The starting design is a 94-residue minibinder that rests mainly through its third and fifth helices on a NIF system FeS cluster assembly NifU C-terminal domain-containing protein from Planctomycetota. All structures and binding outcomes described here are computed predictions, not measurements.

Target sequence: MTDSDHDSNPPDSADDSDSNLPSLEKRVAQVLELIRPAVQEDGGDIKLVAVEADGTVKIRFLGACIGCPSSEITLRDGIARNLRDRVPEVTAVIAVD

Starting binder sequence: SRRRAMRALERMLPVVDKLLREAPELAKELGISSVAAFKKQMEKYIKEDPEFFEREIEEFLELAAGESAEGIGPVLKEFLTRVRVHRFKVALDQ

Computed backbone of the complex, before any changes:
Amino acid sequence: MTDSDHDSNPPDSADDSDSNLPSLEKRVAQVLELIRPAVQEDGGDIKLVAVEADGTVKIRFLGACIGCPSSEITLRDGIARNLRDRVPEVTAVIAVD
Amino acid sequence: SRRRAMRALERMLPVVDKLLREAPELAKELGISSVAAFKKQMEKYIKEDPEFFEREIEEFLELAAGESAEGIGPVLKEFLTRVRVHRFKVALDQ
Repeated sequence: MTDSDHDSNPPDSADDSDSNLPSLEKRVAQVLELIRPAVQEDGGDIKLVAVEADGTVKIRFLGACIGCPSSEITLRDGIARNLRDRVPEVTAVIAVD
Repeated sequence: SRRRAMRALERMLPVVDKLLREAPELAKELGISSVAAFKKQMEKYIKEDPEFFEREIEEFLELAAGESAEGIGPVLKEFLTRVRVHRFKVALDQ
């Protein structure tokens, strides 16, 4: 038994209020809102559903873009690369119904 | 230039057509319904940023050269993903 001397003294993380950064969910939402016009030009849309504490971002893809390269796979991956570049805490982007 | 990007696009079309004919399930997964629709969309993109698309199309052509339809699918998926990344990056940088 090697962890008995560990006190439940969780450091409250330095509060996010120390930084000029909004919350993780807010920062993800801001990035997605900047991307939405480009998605809409191709006939689709996106909706942020949830941002999990582990950095998983859940997005609903909307609209039917027929005959254009707007498949959910490339859209999801294109969003994921830009999101992680701007918000390093993001670990995954998944599509939800 | 736009002319060079359009010439590269014309060379890309037979490769996309091969995917559509020989691996239609992969083409469907990538949202490609026809060569004509793909060409029309790419022409719009080229007009907005011809140097980016000339370069990306040339890289696609090099990577897809001699590939089966199954080999073309992943190369085209990466091309389309890079197009998305670029378009979103432009939007984010505005």

On binder helix 5, Phe88 and Leu92 cover a largely nonpolar surface between the target helices that carry Ile35 and Ile79. Around them, binder Glu78 and Asp93 pair with target Arg81 and Arg86, while binder Arg84 and Arg87 engage an acidic patch at target Glu41 and Asp42. Binder helix 3 lies beside this patch and the target loop containing Pro69.

Round 1 applies Glu29Gln/Arg84Gln to the starting binder. Glu29, on helix 2, touches target Ile73 and makes a backbone hydrogen bond with Ser71; Arg84 forms a salt bridge with target Asp42 and lies against Ser70, Thr74 and Leu75. The pair is predicted to be beneficial, and this variant becomes the current lead. Gln29 keeps only the hydrogen bond, Gln84 keeps target Thr74 and Leu75, and binder Arg87 gains contact with target Ala38. Removing a neighboring positive charge may help Arg87 settle, but neither substitution can be credited alone.

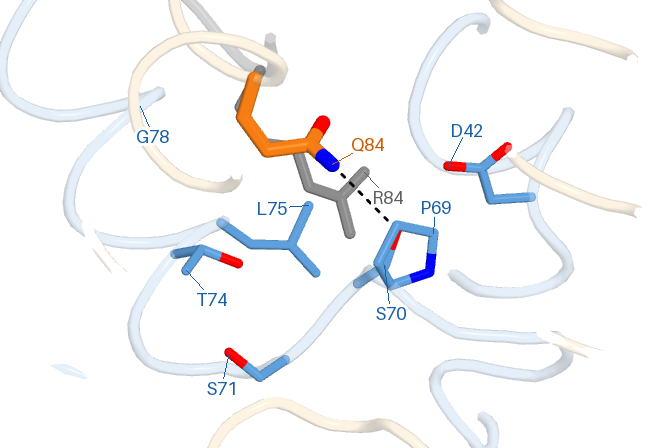
Arg84Gln near target Asp42, Thr74 and Leu75, with the old side chain gray, the new one orange and target residues blue. In every panel, a dashed line is a polar contact in that particular model; the discussion ignores those that don't recur across predictions.

Round 2 tests Gln41Met on helix 3, where the glutamine hydrogen bonds to target Asp42 and touches Cys68 and Pro69. The substitution is predicted to be neutral and is not retained. Methionine touches the same residues without the hydrogen bond, while binder Lys44 gains a salt bridge to target Asp42 and a hydrogen bond to the target Glu41 backbone, which may compensate.

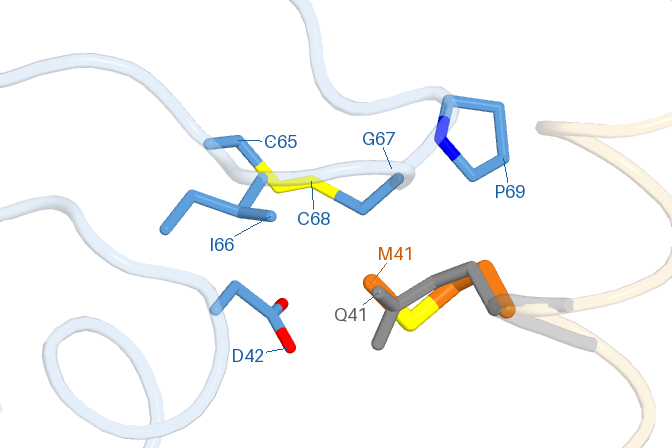
Gln41Met beside target Asp42, Cys68 and Pro69.

In round 3, Leu92Glu replaces a helix 5 side chain that contacts target Val31, Leu34, Ile35, Asn82 and Arg86. Affinity is expected to stay about the same, so the current lead stands. Glutamate gives up target Val31 and Ile35 but still reaches Leu34, hydrogen bonds to Asn82 and forms a salt bridge with Arg86. These polar interactions plausibly offset the lost nonpolar contact.

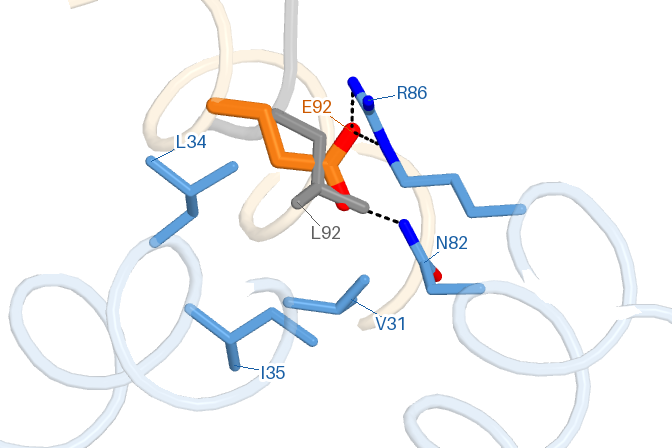
Leu92Glu among target Leu34, Ile35, Asn82 and Arg86.

Round 4 introduces Gln41Asn/Met42Leu on helix 3. Gln41 spans target Asp42, Cys68 and Pro69, whereas Met42 has no consistent target contact. In silico, the variant performs on a par with the current lead and is set aside. The shorter asparagine retains only target Pro69, and Leu42 makes no lasting contact, which suggests that the Gln41 hydrogen bond is dispensable.

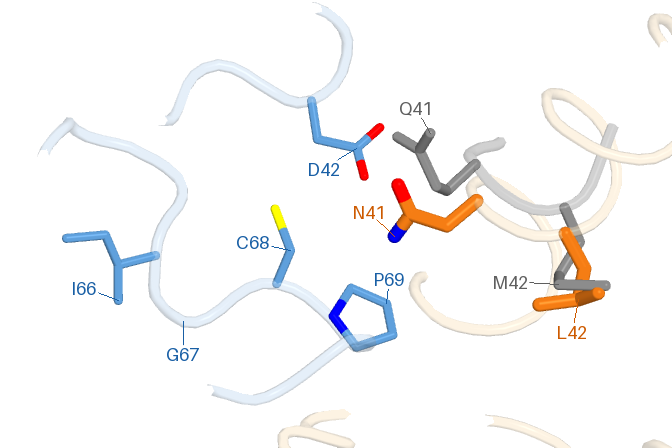
Gln41Asn/Met42Leu with target Asp42, Cys68 and Pro69.

Round 5 makes Leu80Gln/Ala91Leu on helix 5. Leu80 rests against target Pro69 and Thr74, and Ala91 only grazes target Leu34. The combination is predicted to destabilize the complex and is dropped. Leu91 reaches target Ile35, Pro37 and Ala38, but Gln80 keeps only Thr74, and other binder contacts with target Cys68, Pro69 and Ile73 disappear. Loosening around the target loop may outweigh the added contact, although the substitutions are not tested separately.

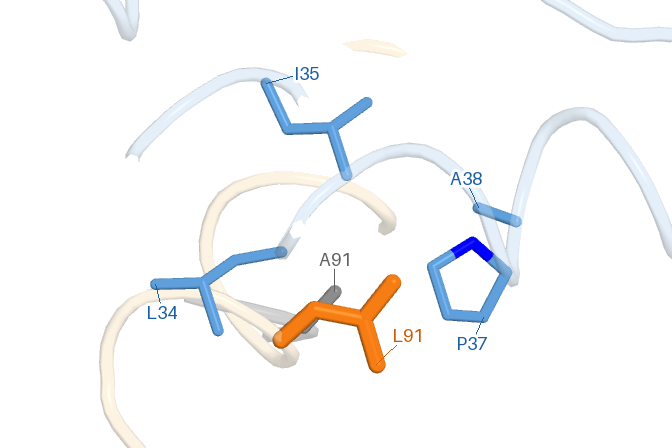
Ala91Leu near target Leu34, Ile35, Pro37 and Ala38.

Round 6 examines Met42Ile, at a helix 3 position with no regular partner on the target. No appreciable change in affinity is expected, and methionine stays. Isoleucine just brushes target Pro69, consistent with a peripheral position that accepts several nonpolar side chains.

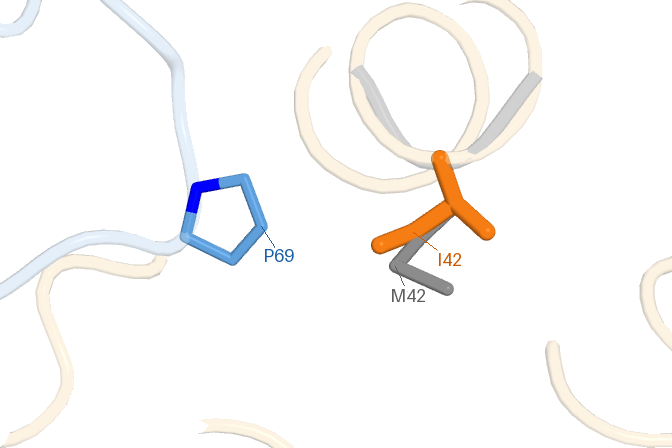
Met42Ile with target Pro69.

In round 7, Tyr45Leu replaces a helix 3 ring that lies against target Asp42 and hydrogen bonds to both Asp42 and Ser70. The predicted effect is neutral, leaving the current lead in place. Leucine has no persistent target contact, and binder Gln41 also loses its hydrogen bond to Asp42. The polar links from this part of helix 3 therefore appear to contribute little net stability.

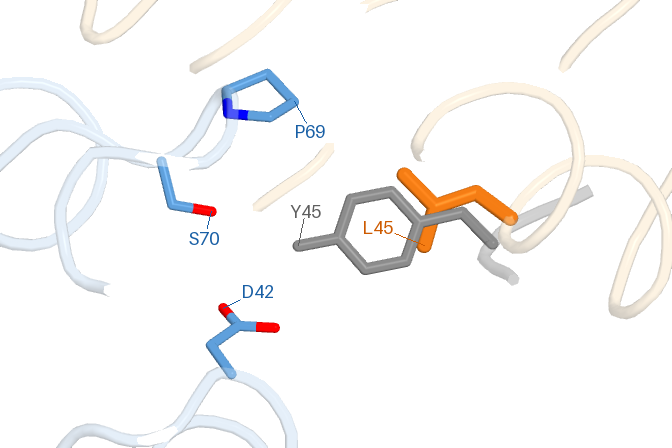
Tyr45Leu near target Asp42, Pro69 and Ser70.

Round 8 tests Leu92Phe, where leucine sits between target Val31, Leu34 and Ile35 on one helix and Asn82 and Arg86 on another. The substitution is expected to reduce affinity sharply and is rejected. Phenylalanine keeps these neighbors and adds target Ile79 and a backbone hydrogen bond with Arg86, but the binder shifts, and helix 3 loses contacts with target Cys68 and Pro69. The ring probably fits only by displacing the rest of the interface.

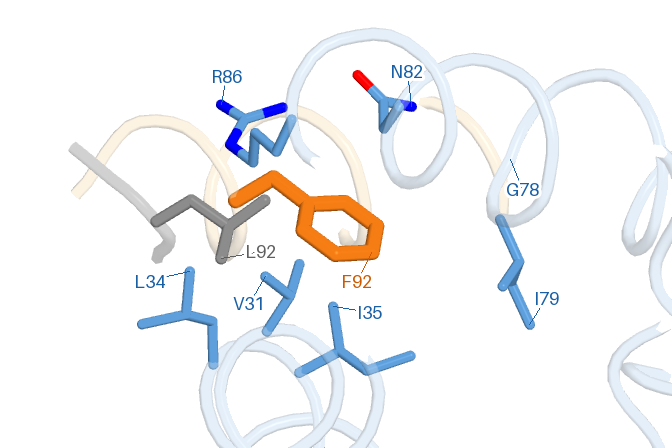
Leu92Phe among target Val31, Leu34, Ile35, Ile79 and Arg86.

Round 9, Leu92Gln, places an amide at the same site, where leucine touches both the nonpolar patch around target Leu34 and the polar Asn82 and Arg86. This variant roughly matches the current lead in silico and is not adopted. Glutamine stays against target Leu34 and Ile35 and hydrogen bonds to Asn82 and Arg86, although binder Asp93 loses its salt bridge. Like glutamate, it seems long and flexible enough to serve both sides of the site.

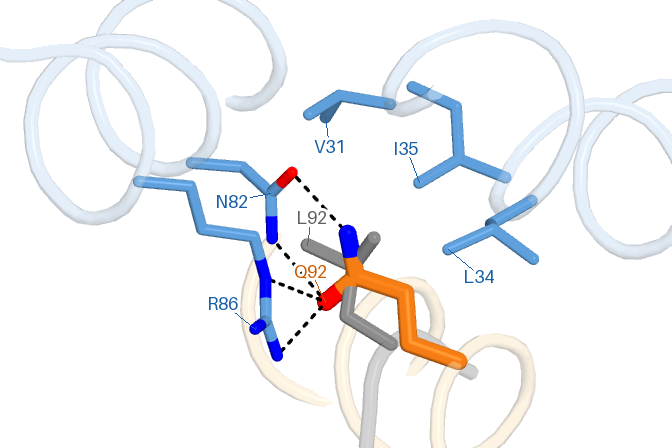
Leu92Gln with target Leu34, Ile35, Asn82 and Arg86.

Round 10 makes Gln84Tyr/Phe88Thr on helix 5. Gln84 touches target Thr74 and Leu75, and Phe88 occupies a pocket lined by target Ile35, Ala38, Val39, Leu75, Gly78 and Ile79. The pair is predicted to be strongly deleterious and is discarded. Tyr84 hydrogen bonds to target Asp42 and Ser70, while Thr88 touches Ile35 and hydrogen bonds to Asn82. A largely vacated hydrophobic pocket is the likely cause, though the tyrosine may contribute.

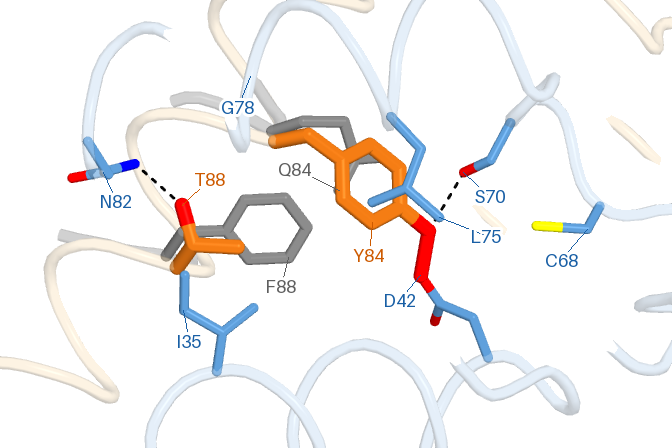
Gln84Tyr/Phe88Thr with target Ile35, Asp42, Ser70, Leu75 and Asn82.

In round 11, Leu92Asp puts a short acidic side chain in place of the leucine that spans from target Val31, Leu34 and Ile35 to Asn82 and Arg86. The variant underperforms by a wide margin in silico, so leucine remains. Aspartate contacts only target Arg86, forming a salt bridge. Since glutamate is tolerated, the problem is probably reach: with one methylene fewer, aspartate leaves the nonpolar patch uncovered.

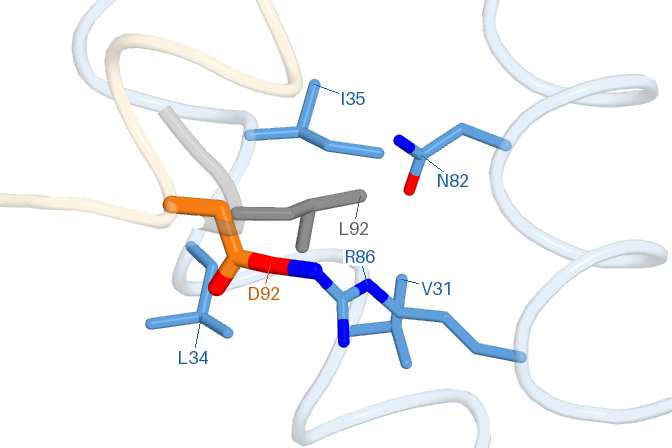
Leu92Asp near target Val31, Leu34, Ile35 and Arg86.

Round 12, Phe88Tyr, adds a hydroxyl to the ring seated among target Ile35, Val39, Leu75 and Ile79. It is expected to reduce affinity and is not kept. Tyrosine preserves most pocket contacts but loses target Leu75, and binder Lys77 parts from target Ile73. A polar hydroxyl is likely costly to accommodate in such nonpolar surroundings.

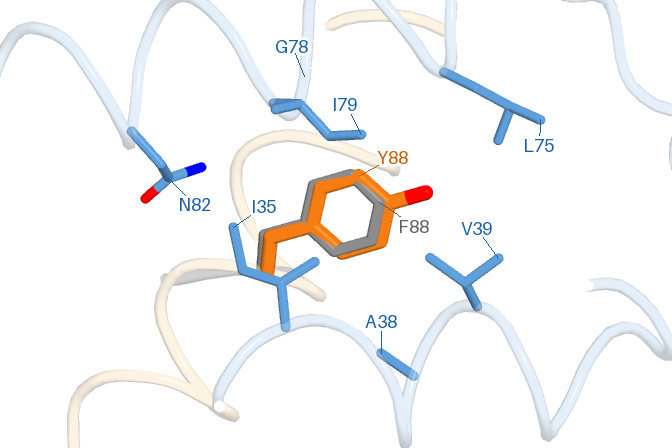
Phe88Tyr among target Ile35, Val39, Leu75 and Ile79.

Round 13 tests Glu78Ile/Leu92Asp on helix 5. Glu78 forms a salt bridge with target Arg81, and Leu92 covers the patch around target Leu34. The pair is predicted to destabilize the complex severely and is rejected. The binder cannot be placed reliably, so no new contacts can be assigned. Leu92Asp already carries a large predicted penalty alone, leaving the effect of Glu78Ile unresolved.

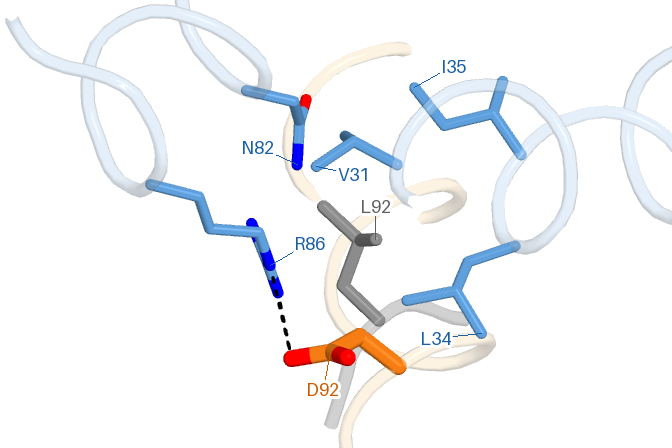
Leu92Asp with target Leu34, Ile35, Asn82 and Arg86.

Round 14 introduces Glu78Trp/Lys89Leu, replacing the partner of target Arg81 and a helix 5 lysine in marginal contact with target Asn82 and Arg86. A large loss of affinity is expected, and the current lead is unchanged. The predicted placement is again too uncertain for contacts to explain the result. Hydrophobic residues may suit this polar edge poorly, but their separate effects are unknown.

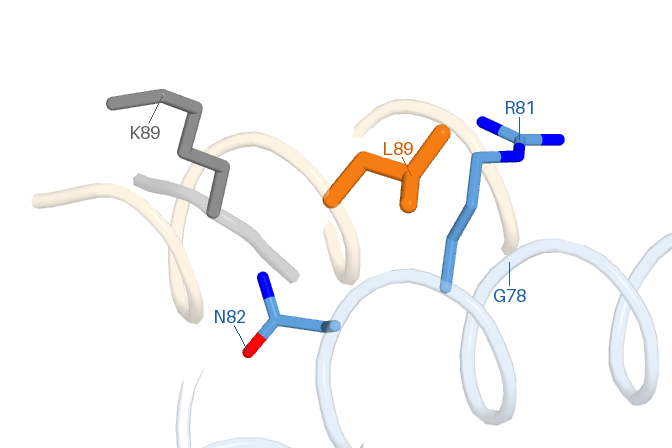
Lys89Leu near target Gly78, Arg81 and Asn82.

In round 15, Thr81Val exchanges a hydroxyl for a methyl group on a helix 5 residue that lies against target Asp77. The substitution is predicted to be neutral and is not carried forward. Valine keeps that contact and adds target Thr74 and Arg81. Its similar branched shape probably fills the same space, with no evident need for the hydroxyl.

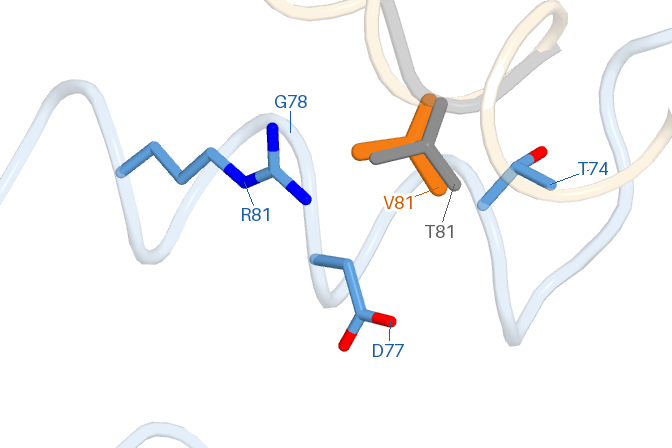
Thr81Val beside target Thr74, Asp77 and Arg81.

Round 16 applies Val85Met/Lys89Asp to helix 5. Val85 touches target Gly78 and Arg81 and makes a backbone hydrogen bond with Asn82, while Lys89 skims target Asn82 and Arg86. The variant falls far below the current lead in silico and is dropped. Met85 retains only target Arg81, whereas Asp89 gains a hydrogen bond to Asn82 and a salt bridge with Arg86. The helix may sit less snugly near target Gly78, but either substitution could be responsible.

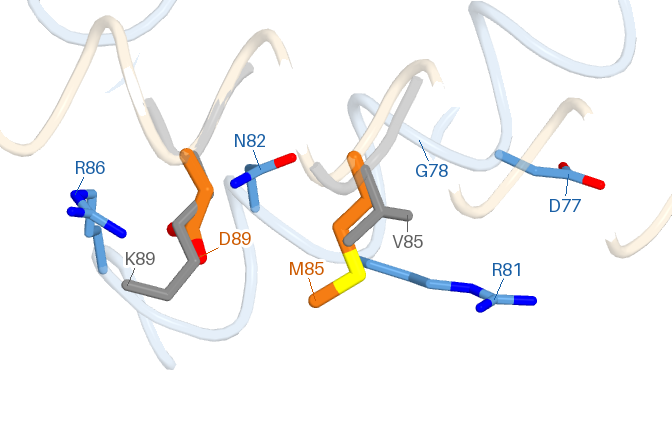
Val85Met/Lys89Asp with target Gly78, Arg81, Asn82 and Arg86.

Round 17 tests Val85Glu, changing the same valine beside target Gly78, Arg81 and Asn82. The substitution is expected to enhance affinity and joins the current lead. Glutamate forms a salt bridge with target Arg81 and preserves the backbone hydrogen bond with Asn82. Binder Thr81 also reaches target Arg81, and binder Lys44 engages target Glu41 and Asp42. Charge pairing is the likely benefit. Because glutamate also loses target Gly78, that loss alone cannot account for round 16.

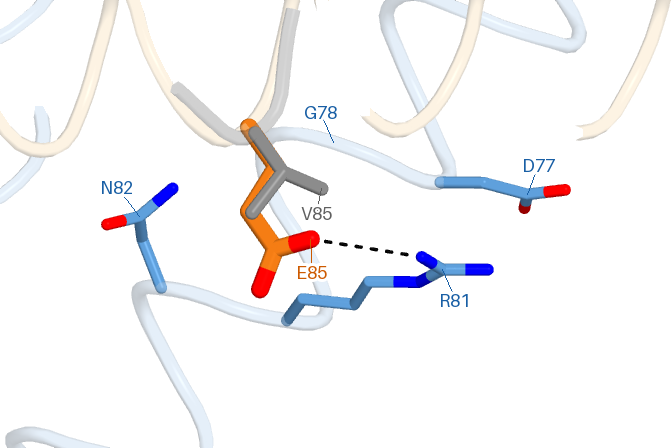
Val85Glu near target Gly78, Arg81 and Asn82.

Round 18 adds Lys89Thr/Leu92Trp to this lead. Lys89 lightly touches target Asn82, and Leu92 contacts target Val31, Leu34, Ile35, Asn82 and Arg86. The pair is predicted to be highly deleterious and is not retained. Thr89 hydrogen bonds to target Asn82, while Trp92 keeps only Leu34 and Arg86. An indole too bulky for the site would agree with the phenylalanine result, although a role for Thr89 cannot be excluded.

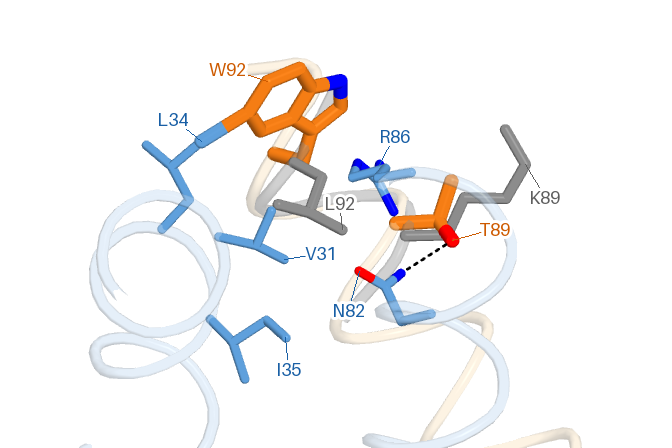
Lys89Thr/Leu92Trp with target Leu34, Ile35, Asn82 and Arg86.

The best design of the series is the round 17 variant, Glu29Gln/Arg84Gln/Val85Glu. It far outperforms the starting design in silico, and its interface is predicted with confidence.

Final binder sequence: SRRRAMRALERMLPVVDKLLREAPELAKQLGISSVAAFKKQMEKYIKEDPEFFEREIEEFLELAAGESAEGIGPVLKEFLTRVQEHRFKVALDQ

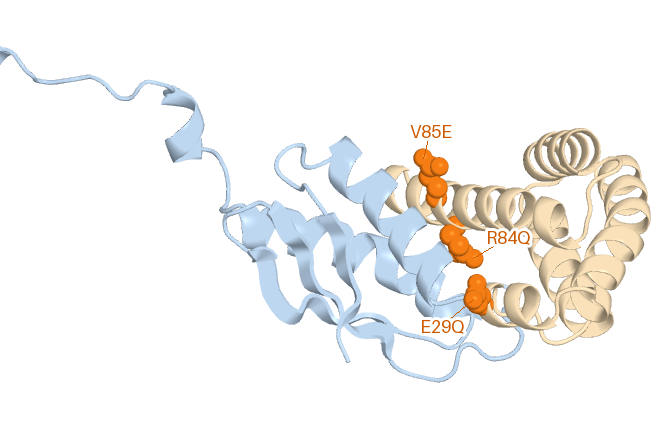
The whole final complex, with the target pale blue, the binder pale orange and side chains that differ from the start as orange spheres.

Against this target, the predictions favor an interface carried by binder helix 5, with phenylalanine at position 88 filling the hydrophobic pocket. Position 92 calls for a medium-sized, nonaromatic side chain that reaches target Leu34: leucine serves, as do glutamine and glutamate. Glutamate is favored at position 85, opposite target Arg81, and the best design also retains acidic Glu78 and Asp93 against the target arginines. Glutamines at binder positions 29 and 84 are favored as a pair, while positions 41, 42, 45 and 81 tolerate the replacements tried.

The predictions disfavor tyrosine at binder position 88 and aspartate or phenylalanine at 92. Paired substitutions also argue, less conclusively, against threonine at 88, tryptophan at 92 and replacing Glu78, Leu80 or Lys89. Added contacts alone do not ensure a predicted gain, particularly when the pocket is left underfilled or the binder loosens its hold on the target loop around Pro69.